Scientist: The target is the tail fiber assembly protein from Morganella morganii, and the binder is a 67-residue minibinder.
Target sequence: MINGTVKKWVTDKAEQKASEIAAAEGQKQLLLAEAEQVIAMLERKIRLNMATDEDKAKLNEWEIYSVKMSDVDTSTAPDITWQVKP
Starting binder, our first reference: MSIEEILEKMHETLRKMRKIVTENFKLVAQQKGGDSGKKLEILQFLQNQIKVLQSMIDKVRDLLDNQ

Predicted complex (target, then binder):
Amino acid sequence: MINGTVKKWVTDKAEQKASEIAAAEGQKQLLLAEAEQVIAMLERKIRLNMATDEDKAKLNEWEIYSVKMSDVDTSTAPDITWQVKP
Amino acid sequence: MSIEEILEKMHETLRKMRKIVTENFKLVAQQKGGDSGKKLEILQFLQNQIKVLQSMIDKVRDLLDNQ
Repeated sequence: MINGTVKKWVTDKAEQKASEIAAAEGQKQLLLAEAEQVIAMLERKIRLNMATDEDKAKLNEWEIYSVKMSDVDTSTAPDITWQVKP
Repeated sequence: MSIEEILEKMHETLRKMRKIVTENFKLVAQQKGGDSGKKLEILQFLQNQIKVLQSMIDKVRDLLDNQ
């Protein structure tokens, strides 16, 4: 038996899920862009021979973070385990 | 306007609002605009408010169905 109201609100739940996925994608891309900026600055320091040992260790941490963040599955939104920033 | 008509109109309005929010999340993911972080915070707030209002409409609907 098909209820017109039930069909309409089932479509609404799918749209809500799509909205949550879109929100998670936005957050993921923002965090990845931040990581890229941090990594670029640390790489610049290394190229200019201005990096400390701490800067080199930070670069490694941020690169690992960036790779792990790129693998975050947003299809499970809103139940997402975000990576912790270095 | 009957209560049922009011609820349907509110439901449709929330659906339209959700579509607007979703489209703007997609724009943030493409990093369009100079203040993407602030825009993301505002969109997340709006998304949460839409979810709360939908929950309220659902609860009223359930009360009416139990009469």
The structures and outcomes we discuss are computed, not measured, so experiments may not agree with them. First candidate: K19A, in the binder's first helix. How does it fare?

Colleague: The calculation rates it neutral, about level with the reference, which stays as it is. Lys19 only grazes the target's Glu15, and Ala19 has no steady contact at all. Presumably so slight a touch contributes little, so trimming the side chain costs little.

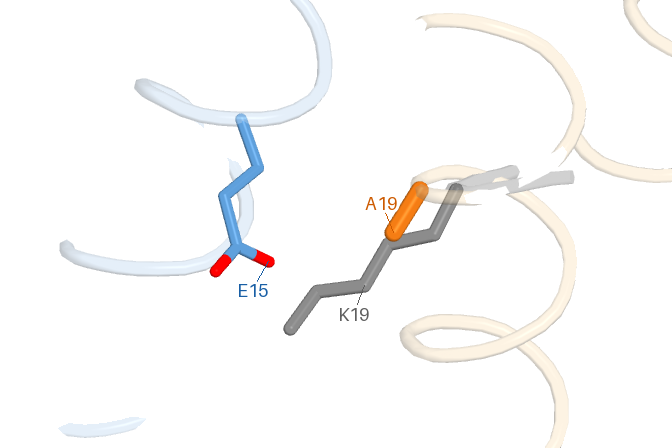
Close-up of K19A, with the old side chain gray, the new one orange and the target's Glu15 blue. Throughout, dashed lines are the polar contacts of just the one model drawn; only those that persist from model to model count as bonds in the text.

Scientist: Next is R18L, one position earlier in the same helix. What does swapping Arg for Leu do?

Colleague: R18L is strongly disfavored by the calculation, and the reference is unchanged. Arg18 lies against the target's Glu15 and Ser19. With Leu18, the model no longer settles on a dependable placement of the binder. A likely reason is charge: Arg is positive and suits an acidic neighbor, while Leu offers only a greasy surface.

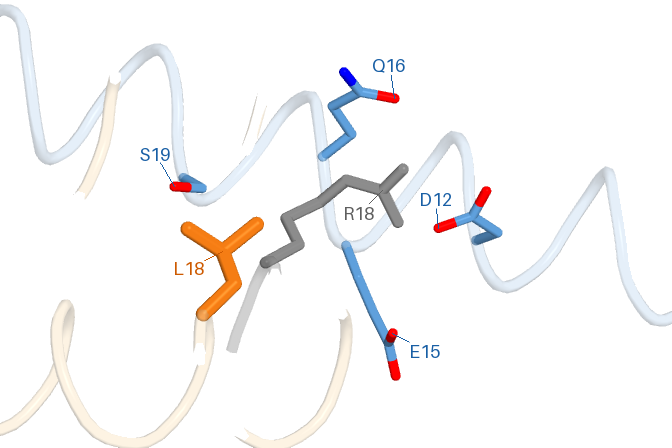
Close-up of R18L with the target's Asp12, Glu15, Gln16 and Ser19.

Scientist: Now the second helix. The candidate is L40R, which puts a long, charged side chain where a hydrophobic one was.

Colleague: That mutation is also strongly disfavored by the calculation, so we keep the reference. Leu40 rests on the target's Gly26, Gln27 and Leu30, and the Arg40 variant has no reliable predicted pose. My inference is that a charged group is poorly suited to a spot where Leu meets another Leu.

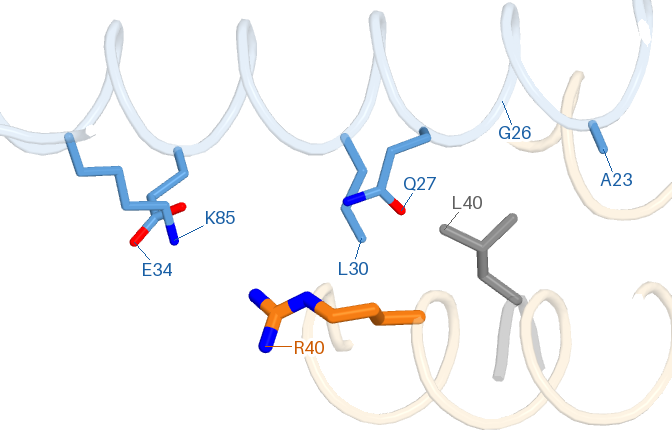
Close-up of L40R, the variant laid onto the earlier design's pose, with the target's Ala23, Gly26, Gln27, Leu30, Glu34 and Lys85.

Scientist: Back to position 18, this time with R18E, which reverses the charge. What is the verdict?

Colleague: Strongly disfavored by the calculation, and the reference holds. Arg18's contacts with the target's Glu15 and Ser19 can't be traced in the variant, because its pose is too uncertain. Glu18 would bring a negative charge toward the target's own Glu15, and like charges repel, which probably explains much of the result.

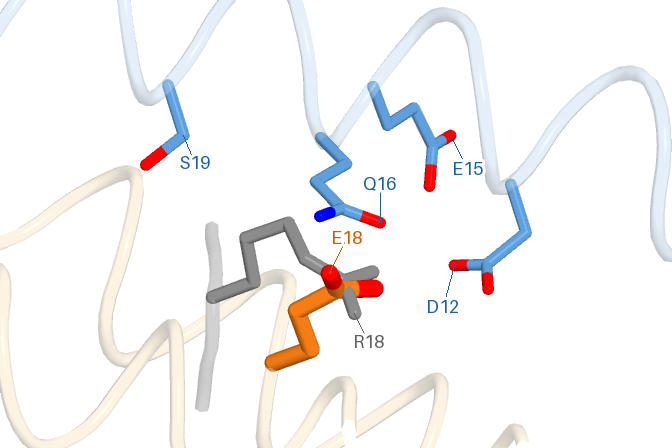
Close-up of R18E, the variant laid onto the earlier design's pose, with the target's Asp12, Glu15, Gln16 and Ser19.

Scientist: The next candidate carries two mutations in helix 1, H11I and R18N. Asn is polar but uncharged. Does the pair work?

Colleague: The pair is disfavored by the calculation, by a plain margin, and isn't carried forward. In the reference, His11 packs against the target's Trp9 and Asp12, while Arg18 covers Glu15 and Ser19. Neither replacement can be placed with confidence. Asn18 lacks the positive charge, as Leu18 and Glu18 did, so it may well contribute, but H11I changes at the same time and the blame can't be divided.

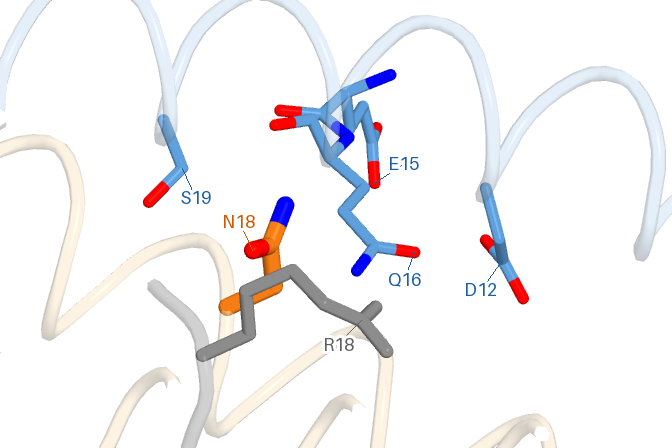
Close-up of R18N with the target's Asp12, Glu15, Gln16 and Ser19.

Scientist: In helix 2, Q47Y exchanges an amide side chain for a large aromatic one. How is it scored?

Colleague: Q47Y is disfavored by the calculation, and the reference stays. Gln47 hydrogen-bonds to the target's Ser19 twice over, to its backbone and to its side chain. The model gives Tyr47 no trustworthy position. Tyr is bulkier and has no amide, so it probably can't reproduce that double pairing.

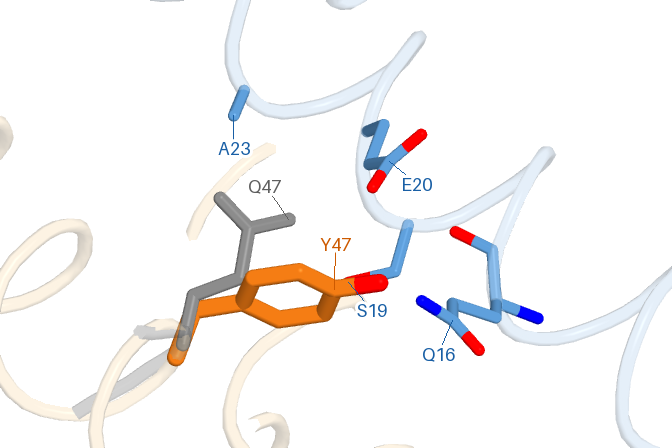
Close-up of Q47Y, the variant laid onto the earlier design's pose, with the target's Gln16, Ser19, Glu20 and Ala23.

Scientist: Another double: A29P and Q31E, both near the end of helix 1.

Colleague: Together they are strongly disfavored by the calculation, so the reference doesn't move. Ala29 packs on the target's Glu25, Gln31 has no steady target contact, and the variant's pose is unreliable. Pro commonly disrupts helices, which makes A29P the natural suspect, though nothing here tests it without Q31E.

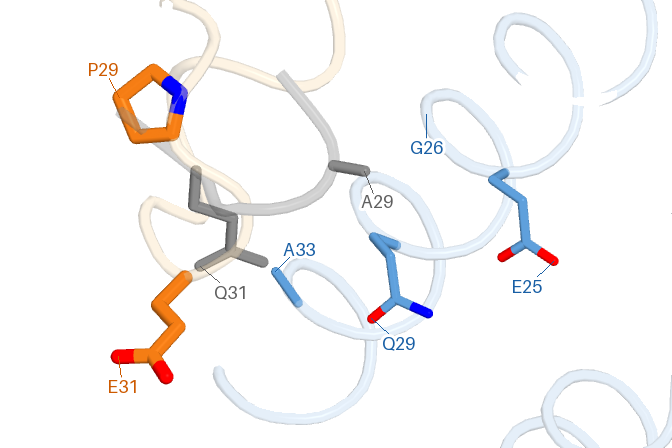
Close-up of A29P and Q31E, the variant laid onto the earlier design's pose, with the target's Glu25, Gly26, Gln29 and Ala33.

Scientist: G37M comes next, at the start of helix 2. It replaces the smallest residue with a long, flexible hydrophobic one.

Colleague: The calculation disfavors it, and we stay with the reference. Gly37 just brushes the target's Leu30. Met might be expected to enjoy a Leu neighbor, yet the variant yields no dependable pose. Perhaps there is simply too little room for the larger side chain.

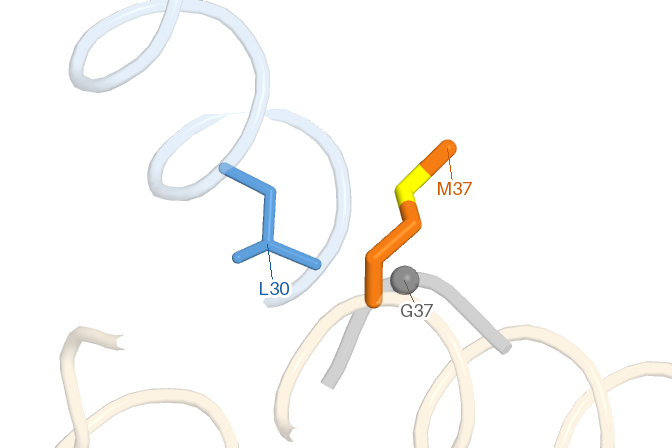
Close-up of G37M with the target's Leu30.

Scientist: And T22H, in the middle of helix 1? His is still polar.

Colleague: T22H is strongly disfavored by the calculation; the reference is retained. Thr22 both hydrogen-bonds to the target's Ser19 and packs against it. His22 can't be placed reliably. Since His can also form hydrogen bonds, its greater size is the likelier problem.

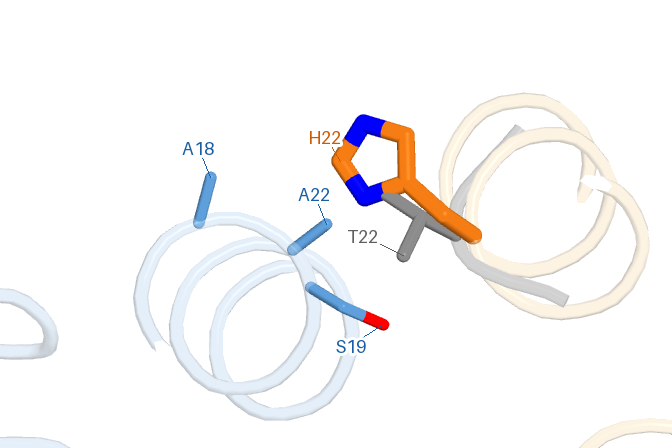
Close-up of T22H with the target's Ala18, Ser19 and Ala22.

Scientist: S55E sits in helix 2 and adds a negative charge. What happens there?

Colleague: S55E is favored by the calculation, clearly enough to become the new reference. Neither Ser55 nor Glu55 makes a steady contact with the target, so the contacts don't explain the gain.

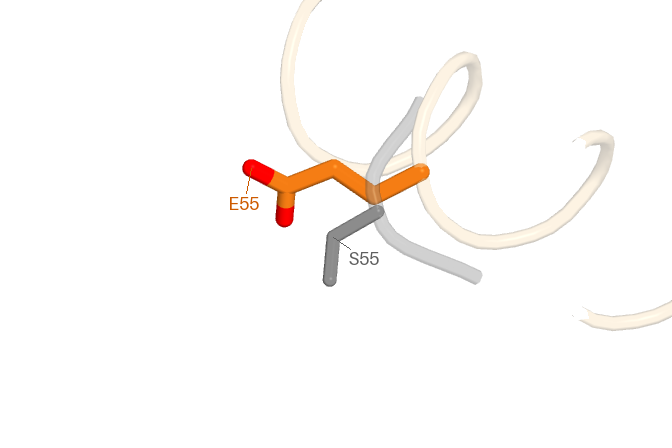
Close-up of S55E, where no target residue is close enough to be drawn.

Scientist: With Glu55 in place, the next candidate combines G33S, in the loop between the helices, with Q54K in helix 2.

Colleague: This pair is favored by the calculation as well, and it becomes the reference. Gln54 merely skims the target's Asp12, whereas Lys54 packs on it and forms a salt bridge. The binder's Arg18 also gains a salt bridge to Asp12. Position 33 has no steady target contact before or after. A positive Lys facing an acidic Asp is a sensible explanation, but the two mutations arrive together, so Ser33's share is unknown.

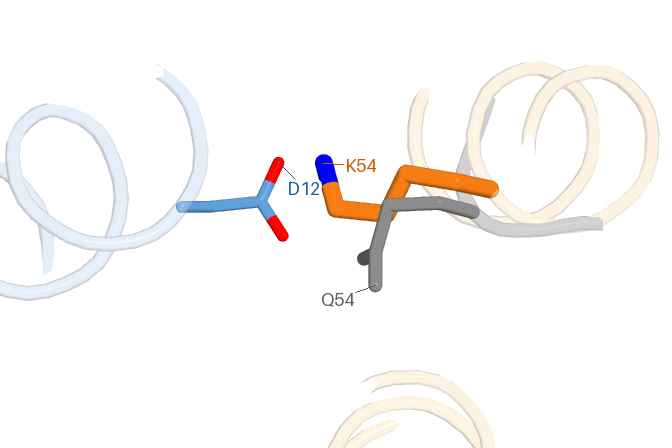
Close-up of Q54K with the target's Asp12.

Scientist: Now R15L in helix 1, again Arg to Leu. Does this position behave like 18?

Colleague: It does: R15L is strongly disfavored by the calculation, and the reference remains. Arg15 forms a salt bridge with the target's Glu15, and no confident placement is found for the Leu15 variant. Leu has no charge to offer Glu15, which is the probable cause.

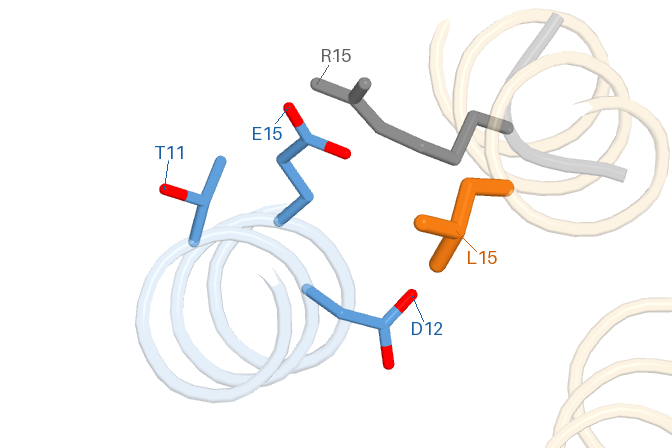
Close-up of R15L, the variant laid onto the earlier design's pose, with the target's Thr11, Asp12 and Glu15.

Scientist: Then V28E in helix 1 together with K54R in helix 2. The second one keeps the positive charge.

Colleague: The combination is strongly disfavored by the calculation and is dropped. In the reference, Val28 packs on the target's Gly26, and Lys54 packs on and salt-bridges Asp12. The variant's pose is too uncertain to say what replaces those contacts. Because Arg54 preserves the charge, I would suspect Glu28, which puts a charge where a small hydrophobic side chain was, but neither mutation is tested alone.

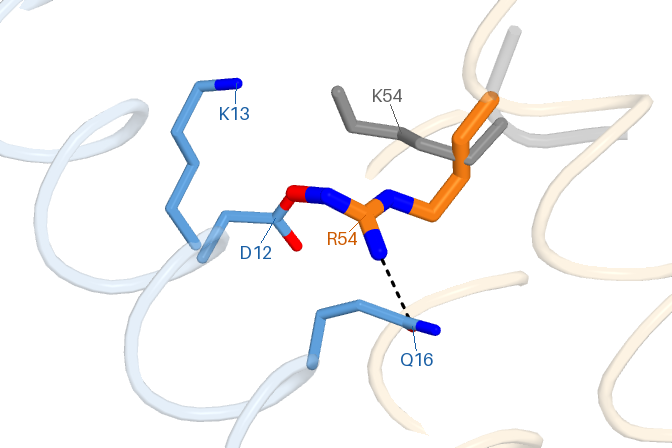
Close-up of K54R with the target's Asp12, Lys13 and Gln16.

Scientist: G34A, in the loop, adds a single methyl group. Is that enough to matter?

Colleague: Apparently so. G34A is favored by the calculation and becomes the new reference. Gly34 has no steady target contact, while Ala34 packs on the target's Ala33, Glu34 and Gln37. The methyl group plausibly supplies a small surface that Gly lacks, and as the only change, it earns the credit.

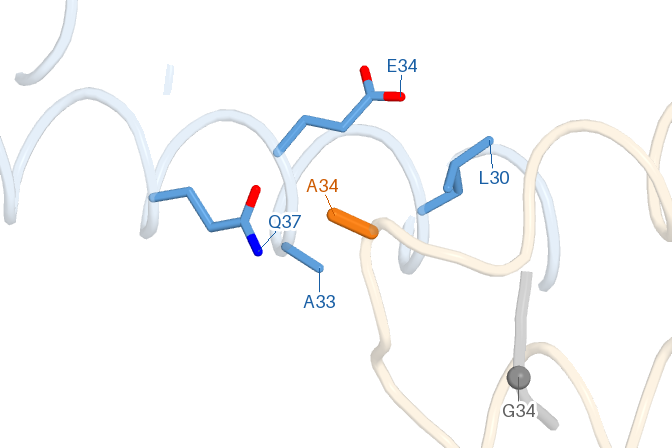
Close-up of G34A, the old binder laid onto the new pose, with the target's Leu30, Ala33, Glu34 and Gln37.

Scientist: D65E, near the end of helix 2, keeps the charge and lengthens the side chain slightly.

Colleague: The calculation is indifferent to it, so the reference stays put. Neither Asp65 nor Glu65 has a steady target contact, and the charge is the same, so a flat result is unsurprising.

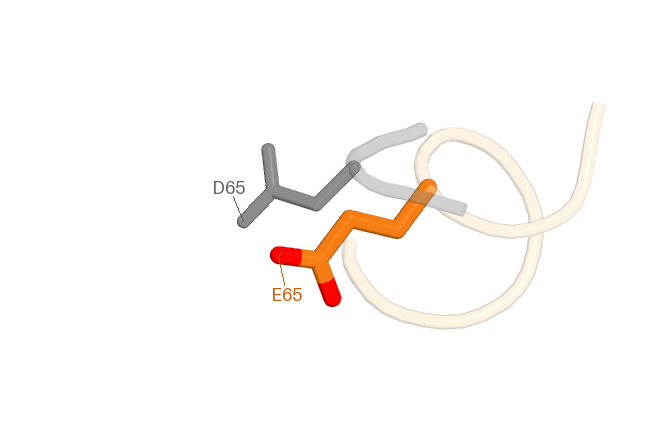
Close-up of D65E, where no target residue is close enough to be drawn.

Scientist: Next, F25Q in helix 1 with K54G in helix 2.

Colleague: They are strongly disfavored by the calculation as a pair, and the reference is kept. Phe25 packs on the target's Ala22 and Ala23, and Lys54 holds its salt bridge to Asp12. The variant has no pose worth trusting. Gln25 gives up an aromatic surface and Gly54 gives up a charge, so either loss could hurt, and the result doesn't separate them.

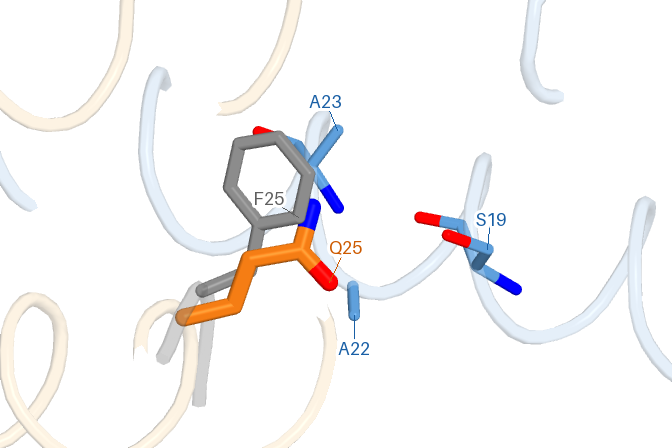
Close-up of F25Q, the variant laid onto the earlier design's pose, with the target's Ser19, Ala22 and Ala23.

Scientist: G37M returns, now on a reference that has Ser33, Ala34, Lys54 and Glu55. Does the new background change the answer?

Colleague: No, G37M is strongly disfavored by the calculation here too, and the reference stands. This time the contacts are visible. Met37 packs on the target's Leu30, and so does the binder's Ser36. In exchange, Ala34 loses its packing on Ala33 and Gln37, and Leu40 loses Gly26. The bulkier side chain seems to win its own contact at its neighbors' expense.

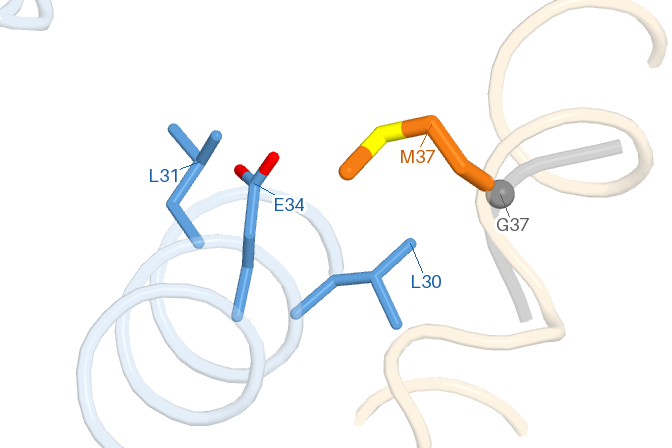
Close-up of G37M with the target's Leu30, Leu31 and Glu34.

Scientist: What about S33G with A34G, which returns both loop positions to Gly?

Colleague: The double reversal is disfavored by the calculation, and the reference is unchanged. Ser33 only grazes the target's Leu30 and Ala33, while Ala34 packs on Ala33, Glu34 and Gln37; with Gly at both positions, no steady contact remains. Losing Ala34's methyl group fits the earlier gain from G34A, though this candidate can't exclude a part for Ser33.

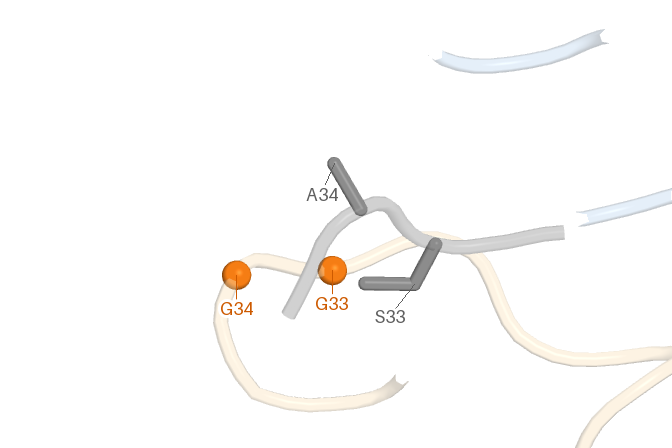
Close-up of A34G and S33G, the old binder laid onto the new pose, with no target residue close enough to be drawn.

Scientist: So which design is the overall best, and how does it compare with the start?

Colleague: It is the reference carrying G33S, G34A, Q54K and S55E, and the calculation favors it strongly over the starting design.
Final binder: MSIEEILEKMHETLRKMRKIVTENFKLVAQQKSADSGKKLEILQFLQNQIKVLKEMIDKVRDLLDNQ

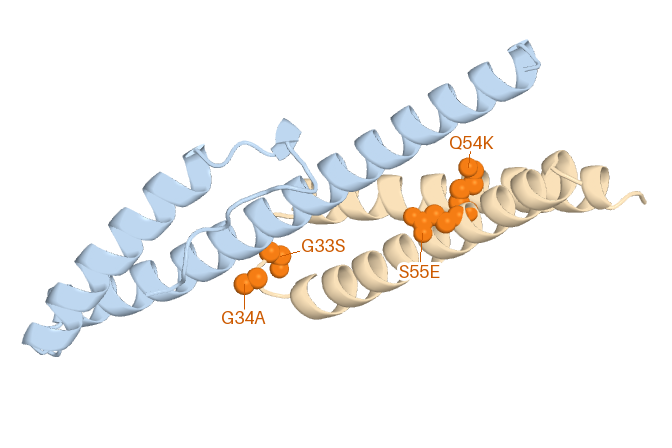
The whole final complex, target pale blue and binder pale orange, with the side chains that differ from the start as orange spheres.

Scientist: What does this target want from a binder, then?

Colleague: The predictions favor positive side chains facing its acidic residues. Arg15 meets the target's Glu15, Arg18 meets Asp12 and Glu15, and Lys54 meets Asp12. Every replacement tried at 15 or 18 is disfavored, although R18N is tested only alongside H11I. At 54, Lys arrives with G33S, and its later replacements also come in pairs, so the case for it is good but not isolated. Lys51 to the target's Glu20 follows the same logic, untested.

Scientist: And away from the charges?

Colleague: Along the target's Ala22, Ala23, Gly26 and Leu30, they favor hydrophobic side chains: Leu40 clearly, Phe25 and Val28 more tentatively, since those two are changed only in pairs. Around the target's Ser19, keep the compact, polar Thr22 and the amide of Gln47. In the loop, Ala34 is better than Gly, while position 37 should stay Gly.

Scientist: What should a designer avoid?

Colleague: Avoid losing or reversing the charge at Arg18, putting a charge at Leu40, or placing bulk at 22, 37 or 47. Pro at 29 looks risky, though it is tested only with Q31E. Lys19 and Asp65 tolerate the one change tried at each. S55E is a reminder that a predicted gain can come without any contact to explain it.